User: What surface does the binder cover on this target, a carrier domain-containing protein from Pseudonocardiaceae? The binder is a 65-residue minibinder.

Target sequence: MTVQNEQPAVAPDMATEIREILVSAAGLDPSAFDGAEHDSLAELGLDSLATMELQSIVQTRHQIRIPDESLAMSVPQIAAFIRDGQAERV

Starting binder: SEDEEKIRELYEHFKNLYEFLKERIGDDEELKEELREYLRRRFRRVMGGRHPDEFERMIEVIFSQ

Backbone model:
């Protein structure tokens, strides 16, 4: 029995998945990421509820709890956190 | 129908989100109301304003758990 992986196809960029989640769930305009790759979620205009929804989706899909401080993290930082957590799972 | 399937999917997603947040929300009624409004916007984005009574019913069920 394999772990559920309906979201990522082949070795996808985790940062791309996170951005897609923010667009679909929180209603963020995809253009908000233009020139803002390293902006925190707060700087992108997200609130704590959107961050909590991201946490829930990531928990469901990847069984990783991103930290409550993720509002102060950028998308690449969040993606790295998830990848690190995936590498430590057994 | 297509709308029924979307409502079912939204229900499961909102239920999972509430279960994830339930201990964090606790008895914080302000956060709970903020979550309700957040979910209402999400429902409207998907449903285009259709089925507002279905949203209210699902929230009543979910928030009672």
């Amino acid at each position: 029995m394999t772990v559920q992986n309906e979201q990522p196809a082949v070795a996808p960029d985790m940062a791309t998945e996170i951005r897609e989640i923010l667009v679909s769930a929180a209603g963020l305009d995809p253009s908000a990421f233009d020139g803002a790759e390293h902006d925190s979620l707060a700087e992108l205009g997200l609130d704590s509820l959107a961050t909590m929804e991201l946490q829930s989706i990531v928990q469901t899909r990847h069984q990783i709890r991103i930290p409550d401080e993720s509002l102060a993290m950028s998308v690449p930082q969040i993606a790295a956190f998830i990848r690190d957590g995936q590498a430590e799972r057994v | 129908s297509e709308d029924e399937e979307k409502i079912r999917e939204l229900y499961e997603h909102f239920k999972n989100l509430y279960e994830f947040l339930k201990e964090r929300i606790g008895d914080d009624e302000e956060l709970k109301e903020e979550l309700r409004e957040y979910l209402r916007r999400r429902f409207r984005r998907v449903m285009g304003g259709r089925h507002p009574d279905e949203f209210e019913r699902m929230i009543e069920v979910i928030f009672s758990q």

Advisor: It covers a mostly helical patch: the target's Leu49 to Thr60, flanked by Ser24 to Gly27 and by Asp68. Nonpolar Leu49, Met52 and Ile57 lie beside charged Glu53. The binder presents His13, Leu17, Phe20, Leu21 and Arg24 from its first helix, and Tyr38, Arg42 and Arg45 from its second. All structures and binding outcomes here are computed, not measured.

User: What does His13Asn/Glu34Trp do to the binder?

Advisor: Predicted affinity falls sharply. His13 hydrogen-bonds to the target's Glu53 and packs against it and Ile57, while Glu34 only grazes Leu49. The mutant has no reliable placement, so its contacts are unknown and either edit could be responsible.

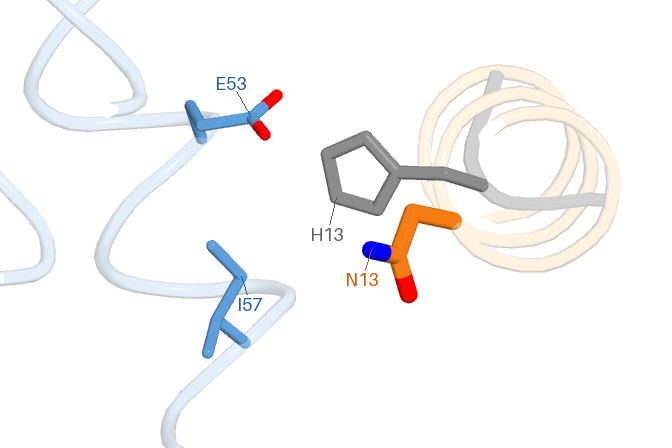
His13Asn near Glu53 and Ile57, with the old side chain gray, the new one orange and target residues blue. Dashes in these pictures mark polar contacts in a single prediction; a bond that most other predictions lack is treated as absent in the text.

User: And Glu34Trp alone?

Advisor: It is predicted to be strongly deleterious, again without a dependable pose. A bulky indole may not fit beside the target's Leu49. This edit could explain the previous result by itself, leaving Asn13 unjudged.

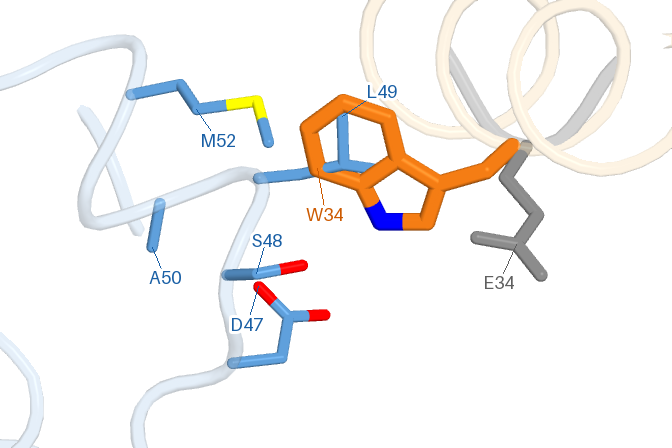
Glu34Trp laid onto the earlier pose, near Asp47, Leu49 and Met52.

User: What about Phe20His/Arg24Tyr, on the first helix?

Advisor: Predicted binding is greatly reduced. Phe20 lies against the target's Gln55, Ser56 and Gln59; Arg24 touches Met52, hydrogen-bonds to Gln55 and forms a salt bridge with Asp68. The new arrangement is uncertain, but a more polar ring and a lost charge could both matter.

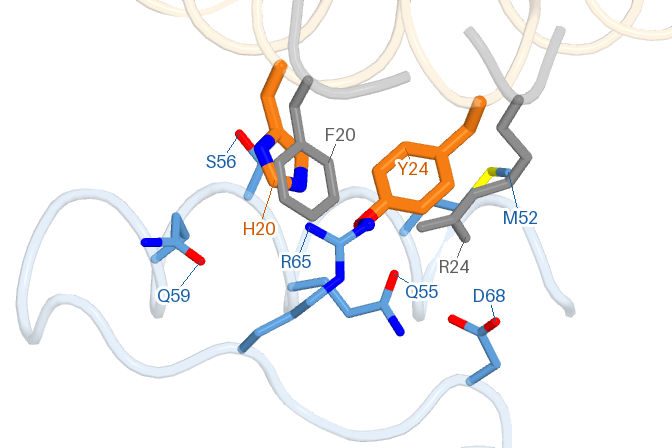
Phe20His/Arg24Tyr with Gln55, Ser56, Gln59 and Asp68.

User: How does Tyr11Phe fare?

Advisor: It is predicted to be neutral. Neither ring keeps steady contact with the target, so the hydroxyl seems unimportant, although His13 loses its packing on Glu53. The starting sequence remains the working design.

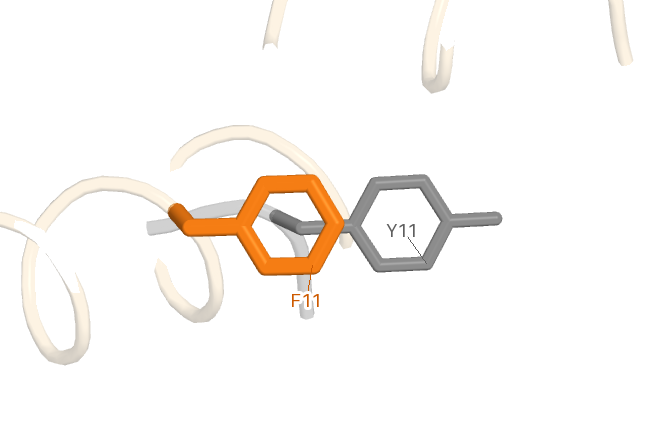
Tyr11Phe, with no target residue close enough to draw.

User: What happens with His13Lys/Leu17Thr?

Advisor: This mutant is a far poorer predicted binder. Both original residues pack against the target's Glu53, and no trustworthy pose emerges without them. Lysine complements that charge but lacks histidine's flat ring, and threonine offers less nonpolar surface than leucine. Either might be costly.

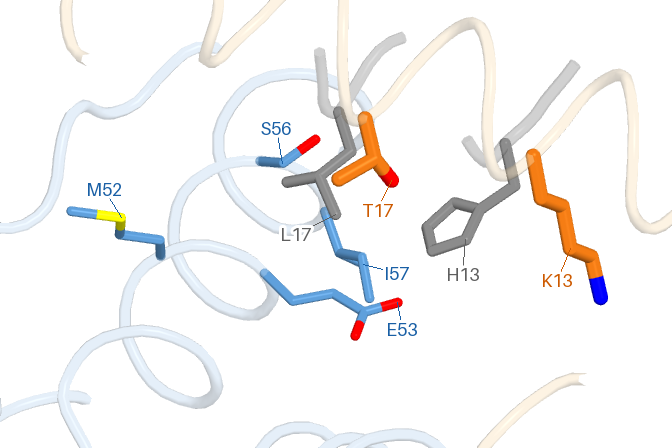
His13Lys/Leu17Thr beside Met52, Glu53, Ser56 and Ile57.

User: And Leu17Arg/Phe20Leu?

Advisor: The pair is expected to reduce affinity severely, and its placement is unresolved. Leu17's contact with the target's Glu53 may bury this position too much for a charge, or leucine may not replace Phe20's broad face against Gln55, Ser56 and Gln59.

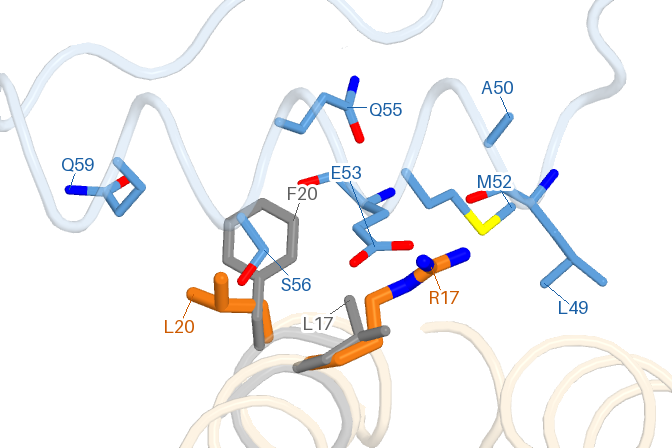
Leu17Arg/Phe20Leu laid onto the earlier pose, near Glu53, Gln55, Ser56 and Gln59.

User: What does Phe20Trp/Arg45Lys give?

Advisor: Predicted binding is reduced. Arg45 hydrogen-bonds to the target's backbone at Ser24 and Ala25 and rests on Gly27. Lysine may not reproduce those bonds, or tryptophan may overfill Phe20's site; the pose is too uncertain to tell.

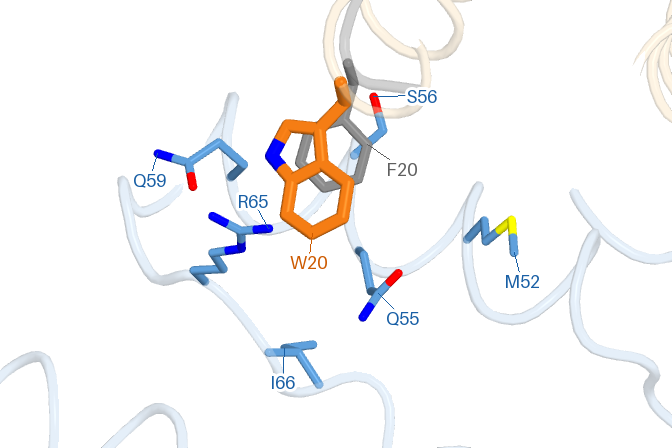
Phe20Trp near Met52, Gln55, Ser56 and Gln59.

User: What about Asn16Thr/Leu17Phe?

Advisor: Predicted affinity rises. Where Leu17 packed only against the target's Glu53, Phe17 also reaches Met52 and Ser56. Thr16 brushes Ser56, as asparagine did, and Thr60 too. The ring's wider coverage is a plausible cause, though the edits are not separated. Both enter the working design.

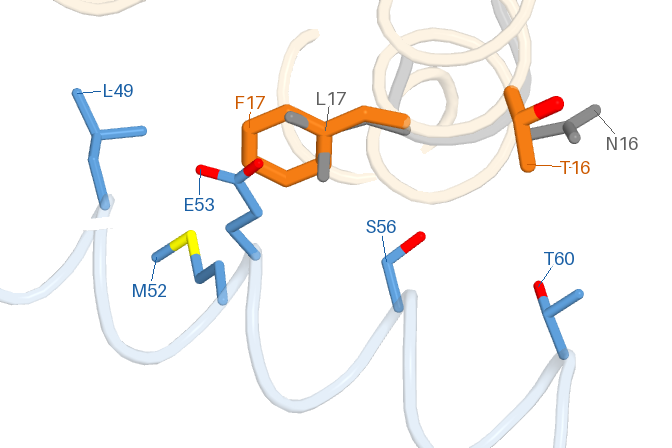
Asn16Thr/Leu17Phe with Met52, Glu53, Ser56 and Thr60.

User: From there, how does Phe17Tyr/Arg41Phe do?

Advisor: It is a much poorer predicted binder, with no settled pose. Tyrosine could push a hydroxyl into Phe17's packing against the target's Met52, Glu53 and Ser56. Arg41 only skims Asp47, but removing its charge could also contribute.

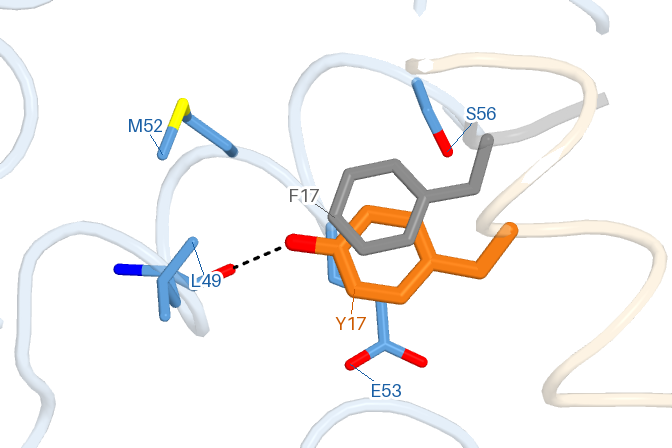
Phe17Tyr near Leu49, Met52, Glu53 and Ser56.

User: What about Arg42Trp, on the second helix?

Advisor: Predicted affinity drops steeply. In the working design, Arg42 hydrogen-bonds to the backbone of the target's Ser24, packs on Ala25 and pairs with Glu53. The mutant cannot be placed reliably; perhaps the rigid indole is too bulky here.

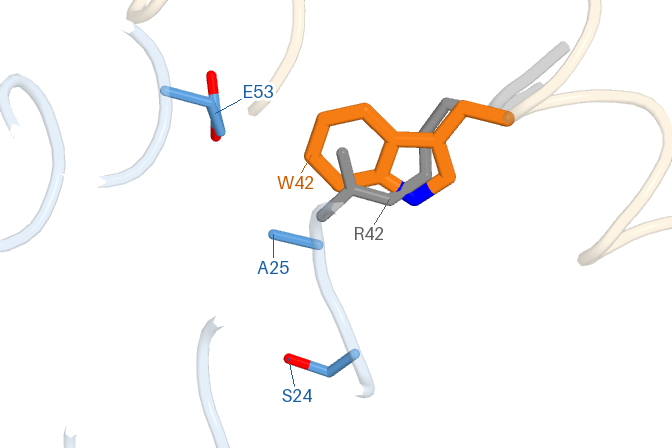
Arg42Trp with Ser24, Ala25 and Glu53.

User: And Arg42Ser?

Advisor: Predicted binding is improved. Ser42 gives up the hydrogen bond and salt bridge and only just reaches the target's Ala25, so the contacts do not explain the gain. Taken with tryptophan, it suggests a tight spot that favors a small residue. Ser42 is carried forward.

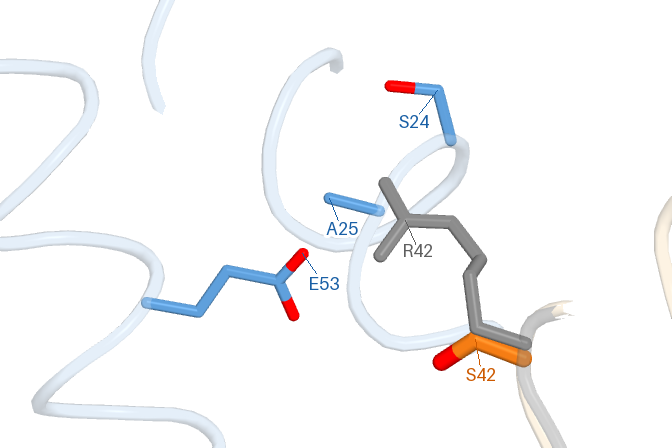
Arg42Ser with Ser24, Ala25 and Glu53.

User: What does Asp28Asn/Leu31Phe do?

Advisor: It is expected to enhance affinity. Leu31 only grazed the target's Leu49, whereas Phe31 packs against Leu49 and Met52, and the binder's Glu34 now settles onto Leu49. Loop position 28 has no steady contact either way. Better nonpolar coverage may help, but so might removing a negative charge near an acidic target. The working design takes both edits.

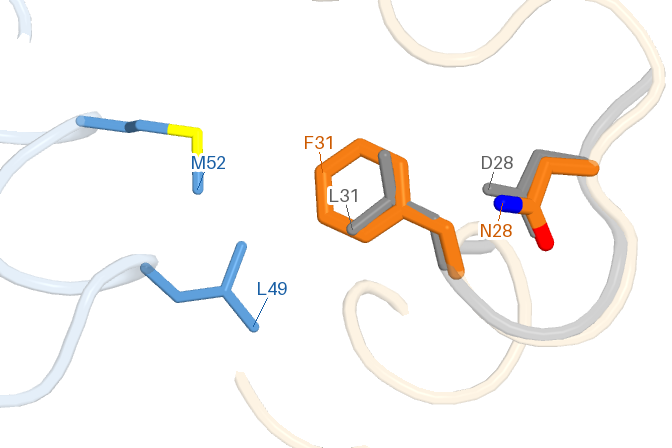
Asp28Asn/Leu31Phe with Leu49 and Met52.

User: How about Phe20Ser?

Advisor: Predicted binding is drastically reduced. The ring's packing across the target's Gln55, Ser56 and Gln59 shrinks to a faint touch on Ser56, and the binder's Glu34 loses its packing on Leu49. This single edit suggests that the ring matters even against polar residues, whose carbon atoms offer packing surface.

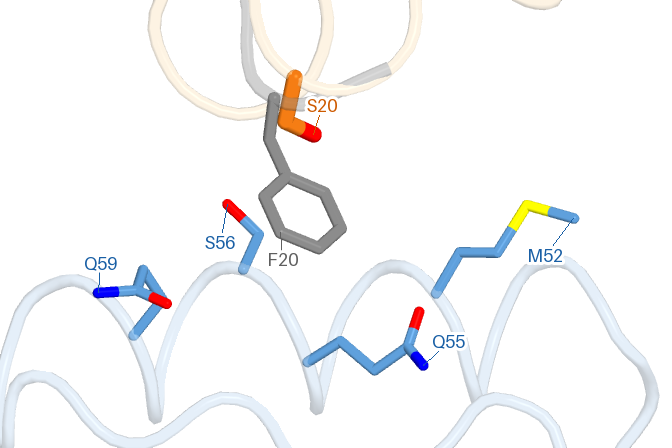
Phe20Ser with Met52, Gln55, Ser56 and Gln59.

User: And Phe31Trp?

Advisor: Predicted binding is essentially unchanged. Trp31 loses steady contact with the target's Leu49 and Met52, but other binder residues may compensate: Phe17 trades Ser56 for Leu49, Phe20 reaches Met52, and Arg24 packs against Arg65. The working design keeps Phe31.

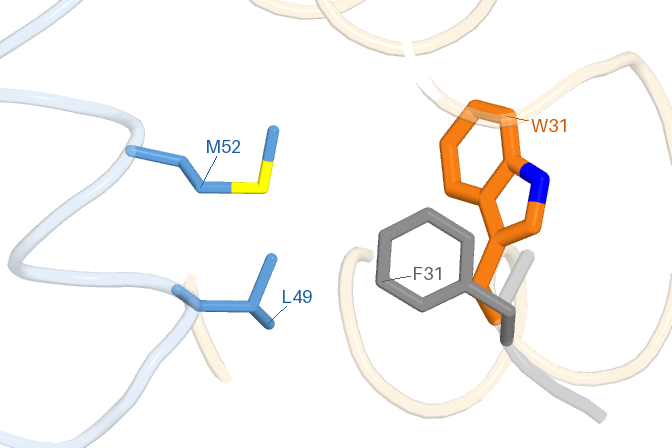
Phe31Trp with Leu49 and Met52.

User: What happens with Phe20Leu/Tyr38Trp?

Advisor: The combination is predicted to be highly deleterious and yields no credible pose. Tyr38 packs against the target's Leu49, Ala50 and Glu53 and hydrogen-bonds to Glu53. Tryptophan is larger and lacks that hydroxyl, but Phe20's ring is gone too, so the cause is ambiguous.

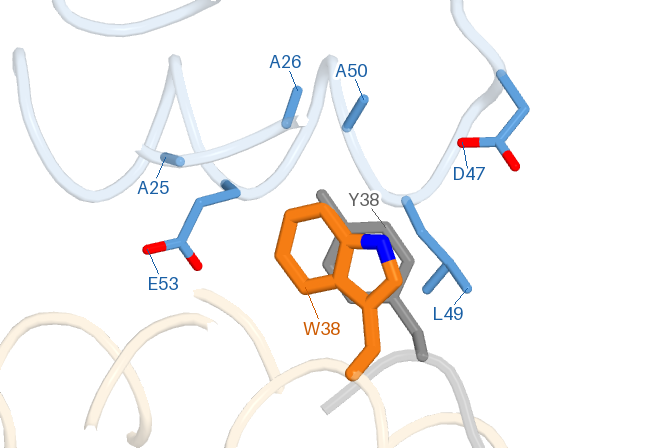
Tyr38Trp near Leu49, Ala50 and Glu53.

User: What about His13Tyr/Arg24Thr?

Advisor: Predicted affinity falls. Tyr13 preserves histidine's hydrogen bond to the target's Glu53 and its packing on Glu53 and Ile57. Thr24 loses the Asp68 salt bridge and merely brushes Arg65, while the binder's Phe31 slips off Met52. The missing salt bridge is the likelier cause, though it is not isolated.

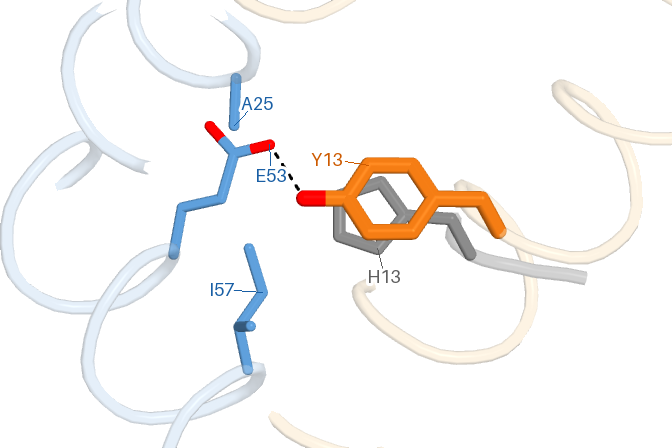
His13Tyr with Ala25, Glu53 and Ile57.

User: And Glu34Met/Tyr38Thr?

Advisor: It is expected to reduce affinity greatly, and its position on the target is unclear. Methionine might preserve Glu34's packing on the target's Leu49, but threonine is probably too short for Tyr38's packing and hydrogen bond to Glu53. Neither edit appears alone.

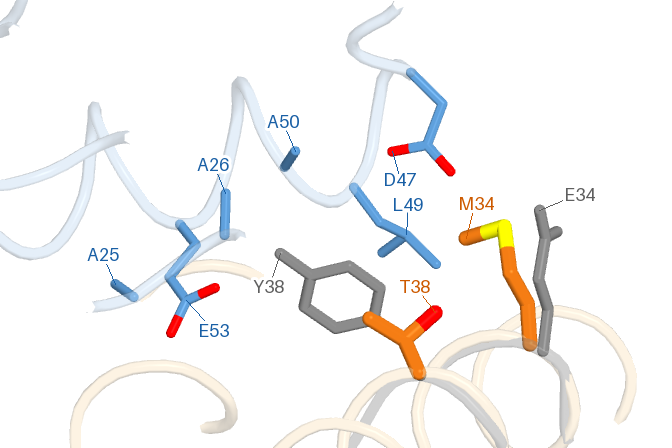
Glu34Met/Tyr38Thr laid onto the earlier pose, near Leu49, Ala50 and Glu53.

User: Which design comes out best overall?

Advisor: The one carrying Asn16Thr/Leu17Phe/Asp28Asn/Leu31Phe/Arg42Ser. It is a far better predicted binder than the start, with a confidently modelled interface.

Final binder: SEDEEKIRELYEHFKTFYEFLKERIGDNEEFKEELREYLRRSFRRVMGGRHPDEFERMIEVIFSQ

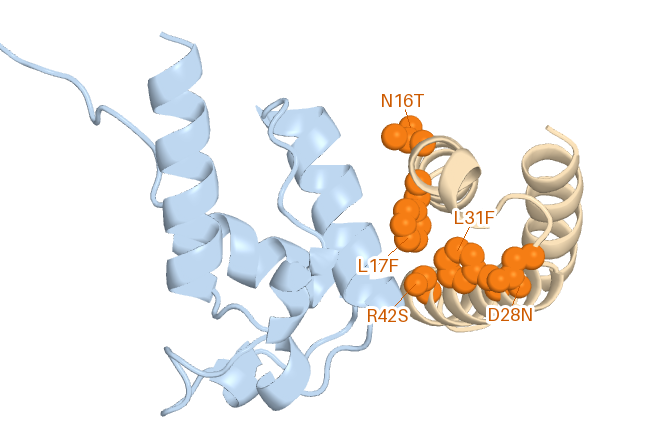
The final complex, with the target pale blue, the binder pale orange and side chains that differ from the start as orange spheres.

User: So what does this target want from a binder?

Advisor: The predictions favor aromatic packing along the target helix from Leu49 to Gln59. The binder's Phe20 has the clearest support, covering Gln55, Ser56 and Gln59. Phe17, Leu21 and Phe31 gather around Met52, though position 31 also tolerates tryptophan, and Glu34 rests on Leu49.

Polar contacts frame that packing. The binder's His13 and Tyr38 offer hydrogen-bonding rings to the target's Glu53, Arg24 supplies a positive charge for Asp68, and Arg45 bonds to the backbone of Ala25. These were changed only in paired edits, so their individual importance is less certain.

At binder position 42, the predictions favor small serine even over a salt-bridging arginine. They argue against tryptophan at 34 or 42 and against shrinking Phe20 to serine, and suggest caution in replacing Arg24 or Tyr38.